The target is a toxin of the VapC family, from a type II toxin-antitoxin system in Fodinibius. Its binding site is a patch of helices, loops and a short stretch of strand, where aromatic and aliphatic side chains lie among polar and charged ones.

Target sequence: MSNYVIDASVALKWFIWEEGTEEAHQLLDQLNFFWVPDLFLTEIDAILTKKVRRGELEVSDAFQKRKVFRQLPYKIIPFEEISEFAFHLSTAFPVTFFDATYLAVAVDYEAIFYTADKRLVKGMVDSPFEENIGGLNY

The starting design was a helical minibinder of 64 residues: MSASFFRKMSDEELSEYLEFAFMFIKIVEELLEAQGGDDPVLIQALSFLERSFEAAVEEMERRQ

Structure prediction before any mutation:
Amino acid sequence: MSNYVIDASVALKWFIWEEGTEEAHQLLDQLNFFWVPDLFLTEIDAILTKKVRRGELEVSDAFQKRKVFRQLPYKIIPFEEISEFAFHLSTAFPVTFFDATYLAVAVDYEAIFYTADKRLVKGMVDSPFEENIGGLNY
Amino acid sequence: MSASFFRKMSDEELSEYLEFAFMFIKIVEELLEAQGGDDPVLIQALSFLERSFEAAVEEMERRQ
Repeated sequence: MSNYVIDASVALKWFIWEEGTEEAHQLLDQLNFFWVPDLFLTEIDAILTKKVRRGELEVSDAFQKRKVFRQLPYKIIPFEEISEFAFHLSTAFPVTFFDATYLAVAVDYEAIFYTADKRLVKGMVDSPFEENIGGLNY
Repeated sequence: MSASFFRKMSDEELSEYLEFAFMFIKIVEELLEAQGGDDPVLIQALSFLERSFEAAVEEMERRQ
């Protein structure tokens, strides 16, 4: 049974309507335990504050959703545990360091890094880590 | 998820899944209530979570 590592932008689609929300909700029907690097919470805050600045989300609603992401029953993997591996992944493959932290967690925990980034998924075809990454398709 | 997916789980795995899913559902229910109980995005998220949880409960009950 495969577990998940979930991209911050994918997780936000669960609670805020965006293109891809329908597909992200389908993950909840298949959801098992999931892990995230500590970068996840930083990215959540960055996205929520950006939506408030754009007038897409009221500040009180953003704060309520922020509290939810801190309470969800995922496991946070400390940066120290995966940082060297993420560094090697990002230098050896065409992945950003941020994406490499998610991929590193997925490889270490034999999980699937679920992302909306189609270029990243396609770029990992035929790599040793192809089975550790999957696409949110929309 | 269908009940067939949960049928492959050990008793321990199924129990752990039920606890995880229950906690996730309660947290989203609290968010929905805090936002007035009528947010269609949250209602849909809950329906997917509850469908999966129900299938797992059905499998647990089948084993008894």

All the complexes described here were modeled, so every structure and binding outcome is a prediction rather than a measurement.

## Design 1: Positions 20, 31, 42 and 48

The first design changed F to K at position 20, L to Q at 31, L to F at 42 and F to W at 48, and ranked far worse than the starting binder. The model could not place it reliably. The binder's F20 had rested against the target's L31, F33, F34 and P73, and its L31 against the target's Q64 and V68. Making those side chains polar may have been costly, but so may the added bulk at 42 and 48.

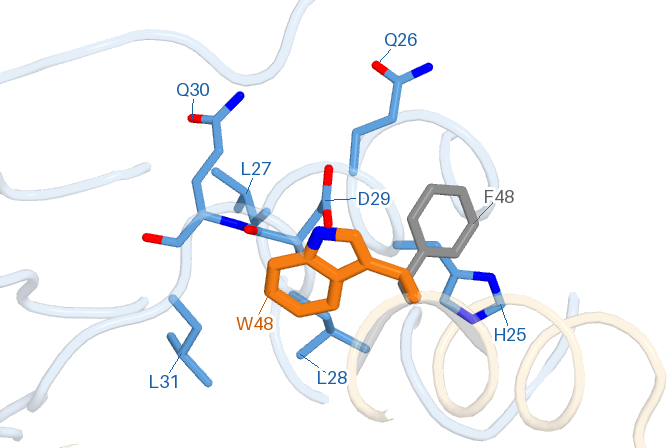
F to W at position 48, laid onto the earlier pose near target H25, L28 and D29, with the old side chain gray, the new one orange and target residues blue. Dashes in these pictures mark polar contacts in a single prediction; the discussion ignores those that don't recur across predictions.

## Design 2: Position 48

Changing F to N at position 48 left the ranking about the same. The ring had lain along the target's H25, Q26, L28 and D29. Asparagine stayed near most of these and hydrogen bonded to D29 and the H25 backbone, while the binder's Q44 lost its hydrogen bonds. This fairly polar spot apparently did not need a ring, but the starting binder remained the current lead.

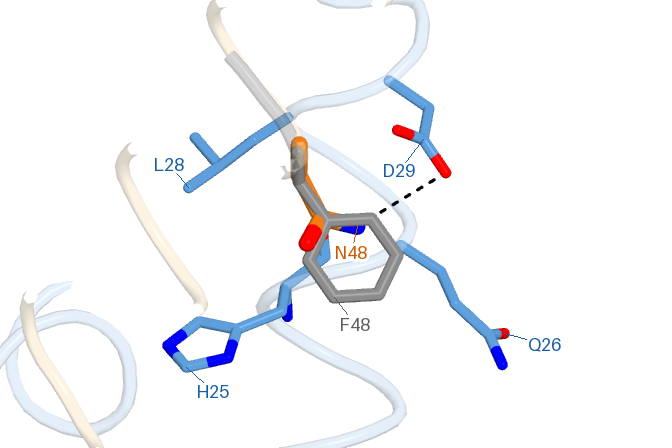
F to N at position 48, beside target H25, Q26, L28 and D29.

## Design 3: Positions 16, 27, 44 and 51

With E to D at position 16, I to V at 27, Q to L at 44 and R to K at 51, the binder was far less likely to bind, by the model. No dependable complex emerged. Leucine could not make the binder Q44's hydrogen bonds to target E22 and H25, and lysine might not reproduce R51's salt bridge to target D29, but no single mutation could be blamed.

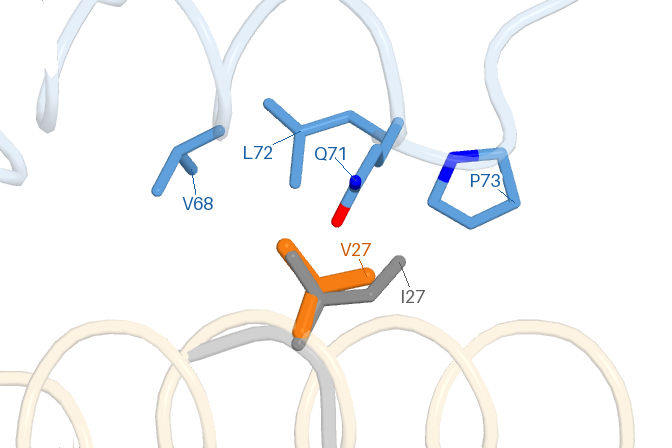
I to V at position 27, near target V68, Q71, L72 and P73.

## Design 4: Positions 31, 34, 49 and 51

Combining L to I at position 31, A to S at 34, L to M at 49 and R to L at 51 was expected to reduce affinity. The binder's I31 kept target V68 but lost Q64, while positions 34 and 49 behaved much as before. The salt bridge from position 51 to target D29 disappeared, and binder F24 lost touch with target L31 and P73. A new salt bridge from binder D39 to target K65 seemingly did not make up for this.

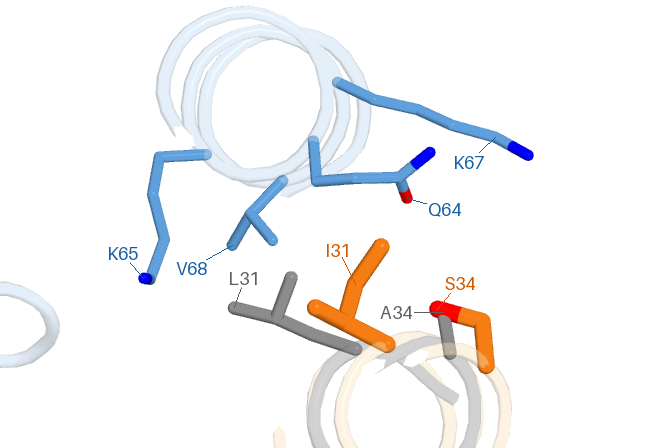
L to I at position 31 and A to S at 34, facing target Q64, K65, K67 and V68.

## Design 5: Position 1

M to T at position 1 made little difference to the ranking. The methionine had made backbone hydrogen bonds to target D29 and touched Q30, whereas threonine found no lasting partner. The tip of the chain seemed to contribute little, and the mutation was not kept.

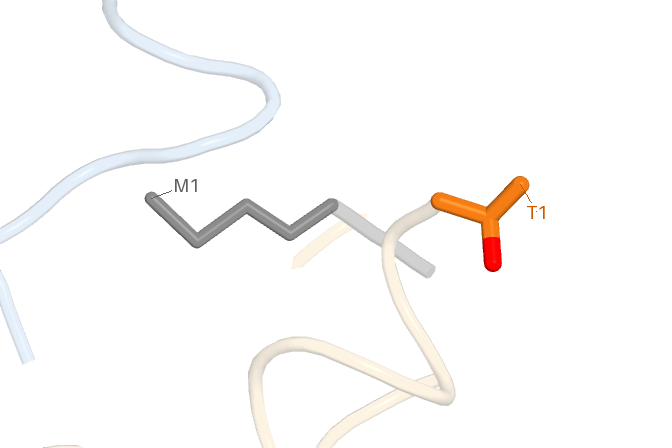
M to T at position 1, with the old binder laid onto the new pose and no target residue close enough to draw.

## Design 6: Position 35

The binder ranked about the same with Q to S at position 35, and the current lead stood. Glutamine had hydrogen bonded to target Q64 and K65, while the shorter serine only grazed Q64. Such bonds may be worth little where water can take their place.

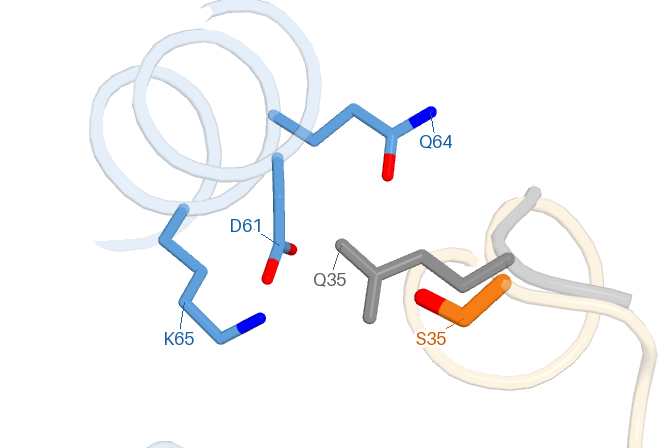
Q to S at position 35, near target D61, Q64 and K65.

## Design 7: Position 9

Swapping M to Y at position 9 had no clear effect on predicted affinity and was not adopted. Both side chains leaned against the target's M1. The binder's E13 also gained contact with that residue as F5 lost it, a reshuffle that suggested a forgiving edge of the interface.

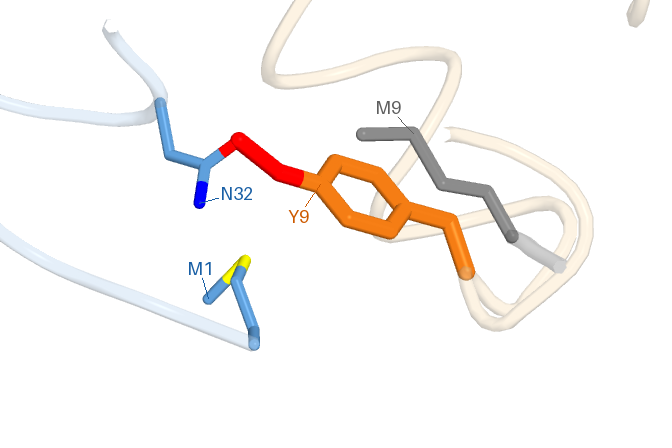
M to Y at position 9, next to target M1 and N32.

## Design 8: Position 5

F to E at position 5 ranked better, and this design became the current lead. Phenylalanine in the binder's first helix had touched the target's M1, while glutamate merely brushed Q30. The contacts did not explain the gain, though a charged residue may simply suit a peripheral position better than a greasy ring.

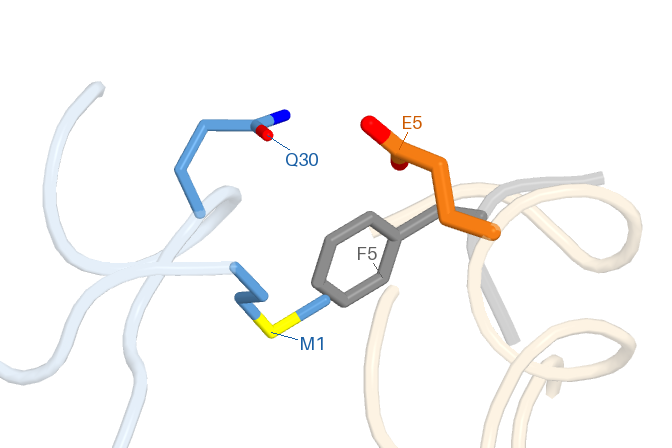
F to E at position 5, near target M1 and Q30.

## Design 9: Position 44

Q to D at position 44 ranked level with the current lead and was set aside. Aspartate lay against target H25 and hydrogen bonded to it, just as glutamine had. Either polar side chain seemed able to serve this histidine.

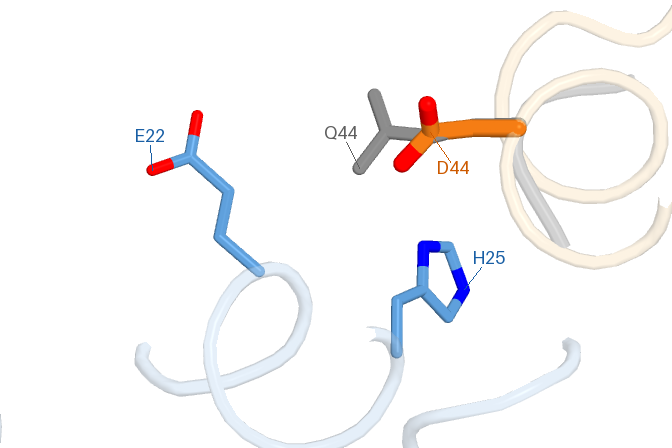
Q to D at position 44, beside target E22 and H25.

## Design 10: Position 16

After E to Q at position 16, the binder was about as likely to bind, by the model, so glutamate stayed. It had touched target F33, and glutamine made no consistent contact. Neither that touch nor the charge appeared to matter much.

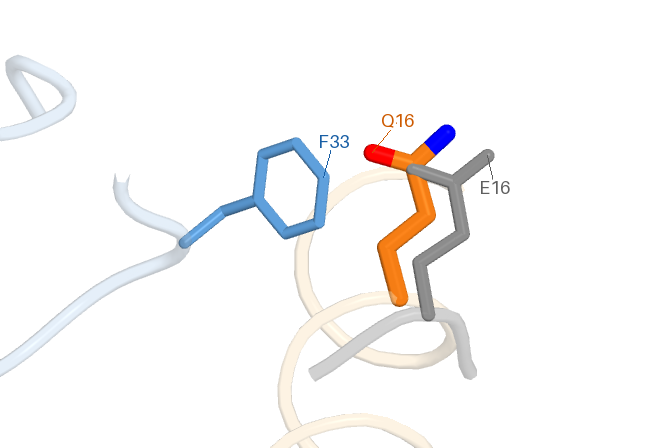
E to Q at position 16, near target F33.

## Design 11: Position 24

The mutation F to E at position 24 ranked far lower than the current lead. Phenylalanine had nestled among the target's W14, F15, L28, L72 and P73, and with glutamate the model found no convincing way to bind. Burying a charge in such a nonpolar pocket, while giving up the ring, was the likely problem.

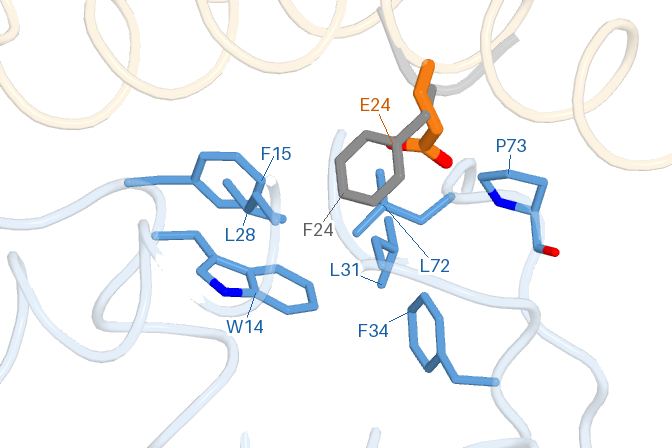
F to E at position 24, laid onto the earlier pose among target W14, F15, L28, L72 and P73.

## Design 12: Position 27

I to L at position 27 ranked worse. Isoleucine had touched target V68, Q71 and L72, but leucine missed V68. The binder's F20 also lost target F34, and its F24 lost P73, despite new hydrogen bonds elsewhere. Since the two residues are the same size, the position of the branch probably mattered.

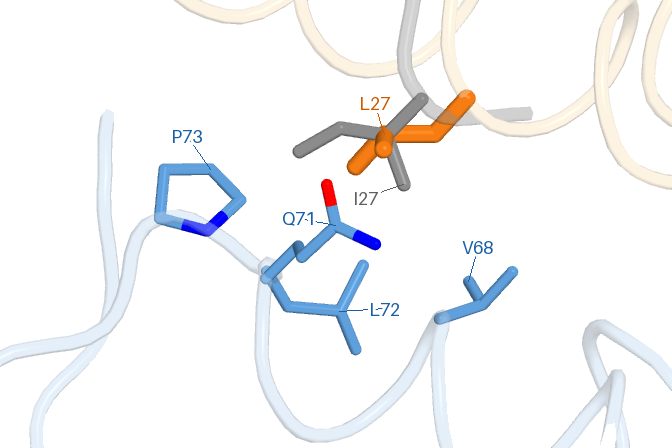
I to L at position 27, facing target V68, Q71, L72 and P73.

## Design 13: Position 24

Changing F to Y at position 24 was expected to reduce affinity sharply. Tyrosine kept target L28, L72 and P73, but traded W14 and F15 for L31 and F34, both of which the binder's F20 lost. The hydroxyl may have shifted the ring and disturbed its neighbor. Together with glutamate, this suggested a pocket that disfavors polar groups.

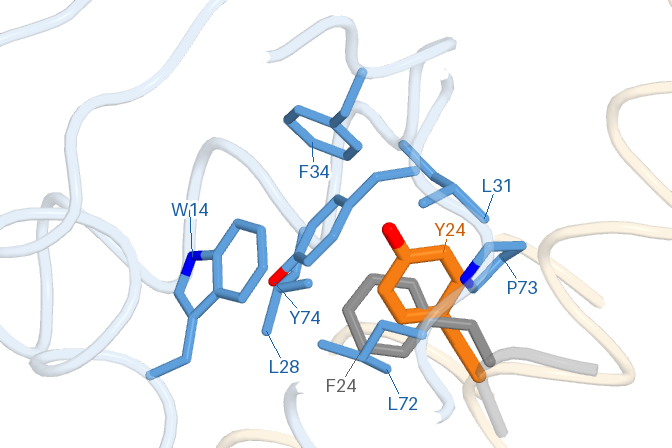
F to Y at position 24, among target W14, L28, L31, F34, L72 and P73.

## Design 14: Positions 20, 44, 45 and 52

This design carried F to Y at position 20, Q to S at 44, A to Y at 45 and S to K at 52, and ranked far lower. Its placement on the target was uncertain. The binder's small A45 had sat against target H25, where tyrosine might not fit, and a hydroxyl at 20 might have upset the contacts around target F34 and P73. Neither idea was tested alone.

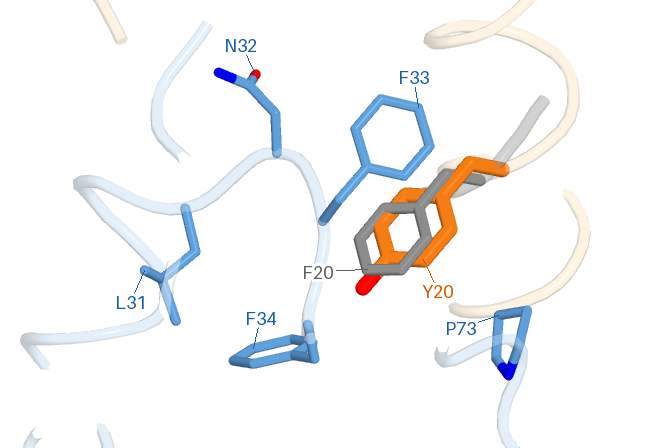
F to Y at position 20, near target L31, N32, F33, F34 and P73.

## Design 15: Position 27

On its own, I to V at position 27 was expected to enhance affinity, and it joined E5 in the current lead. Valine touched the same target residues as isoleucine: V68, Q71 and L72. Unlike leucine, it branches next to the backbone, so it may have preserved the fit with less bulk. It was therefore an unlikely culprit in design 3.

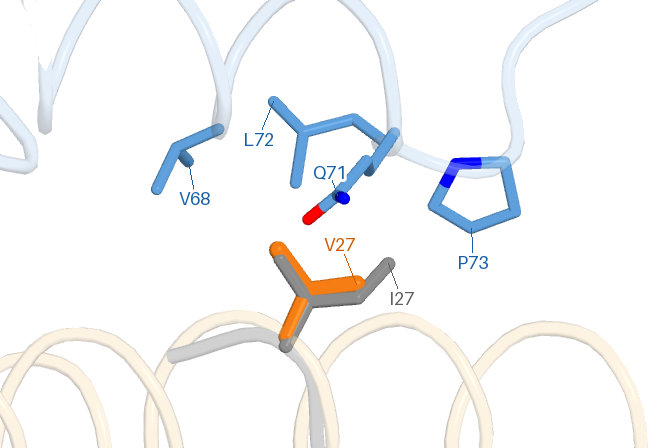
I to V at position 27, against target V68, Q71, L72 and P73.

## Design 16: Positions 10, 23, 42 and 48

S to T at position 10, M to S at 23, L to I at 42 and F to S at 48 together ranked higher, and all were carried forward. In the binder, position 10 stayed off the target, S23 still touched target P73, and I42 drew back from target F15 as L31 reached it. The binder's S48 hydrogen bonded to the backbone of target H25, as asparagine had in design 2. No one mutation could take the credit.

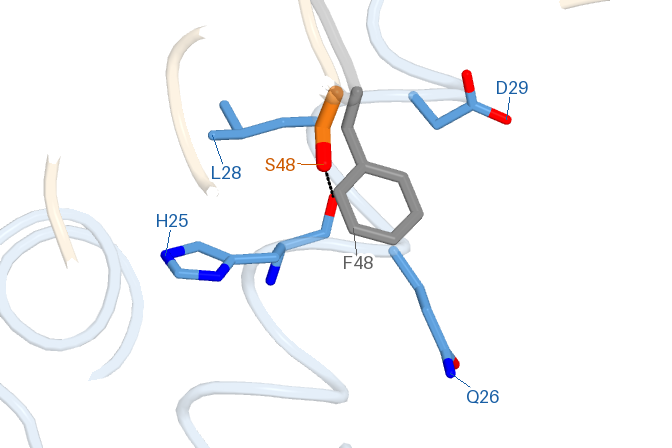
F to S at position 48, beside target H25, Q26, L28 and D29.

## What this target wants

Design 16 was the best overall and ranked far better than the start, with a confidently modeled interface. It carried E5, T10, S23, V27, I42 and S48.

Final sequence: MSASEFRKMTDEELSEYLEFAFSFIKVVEELLEAQGGDDPVIIQALSSLERSFEAAVEEMERRQ

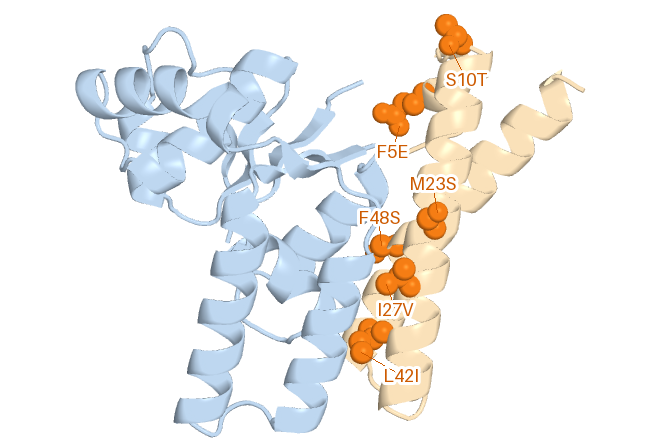
The final complex, with the target pale blue, the binder pale orange and side chains that differ from the start as orange spheres.

The predictions favored a nonpolar core on the binder's second helix. The clearest requirement was phenylalanine at 24, in the pocket formed by target W14, L28, L72 and P73. Beside it, position 27 did best with valine against target V68 and L72, followed by isoleucine and then leucine. The binder's F20 and L31 extended this core and looked worth keeping, though they were only changed alongside other residues.

Along the third helix, the predictions accepted small polar residues facing target H25 and D29: glutamine or aspartate at 44, and asparagine or serine at 48. The binder's A45 and its R51 salt bridge survived in every lead, again without being tested alone. Positions 1, 9, 16 and 35 tolerated the substitutions tried, and position 5 preferred glutamate to phenylalanine. Above all, the predictions favored keeping charges and hydroxyls out of the pocket around position 24.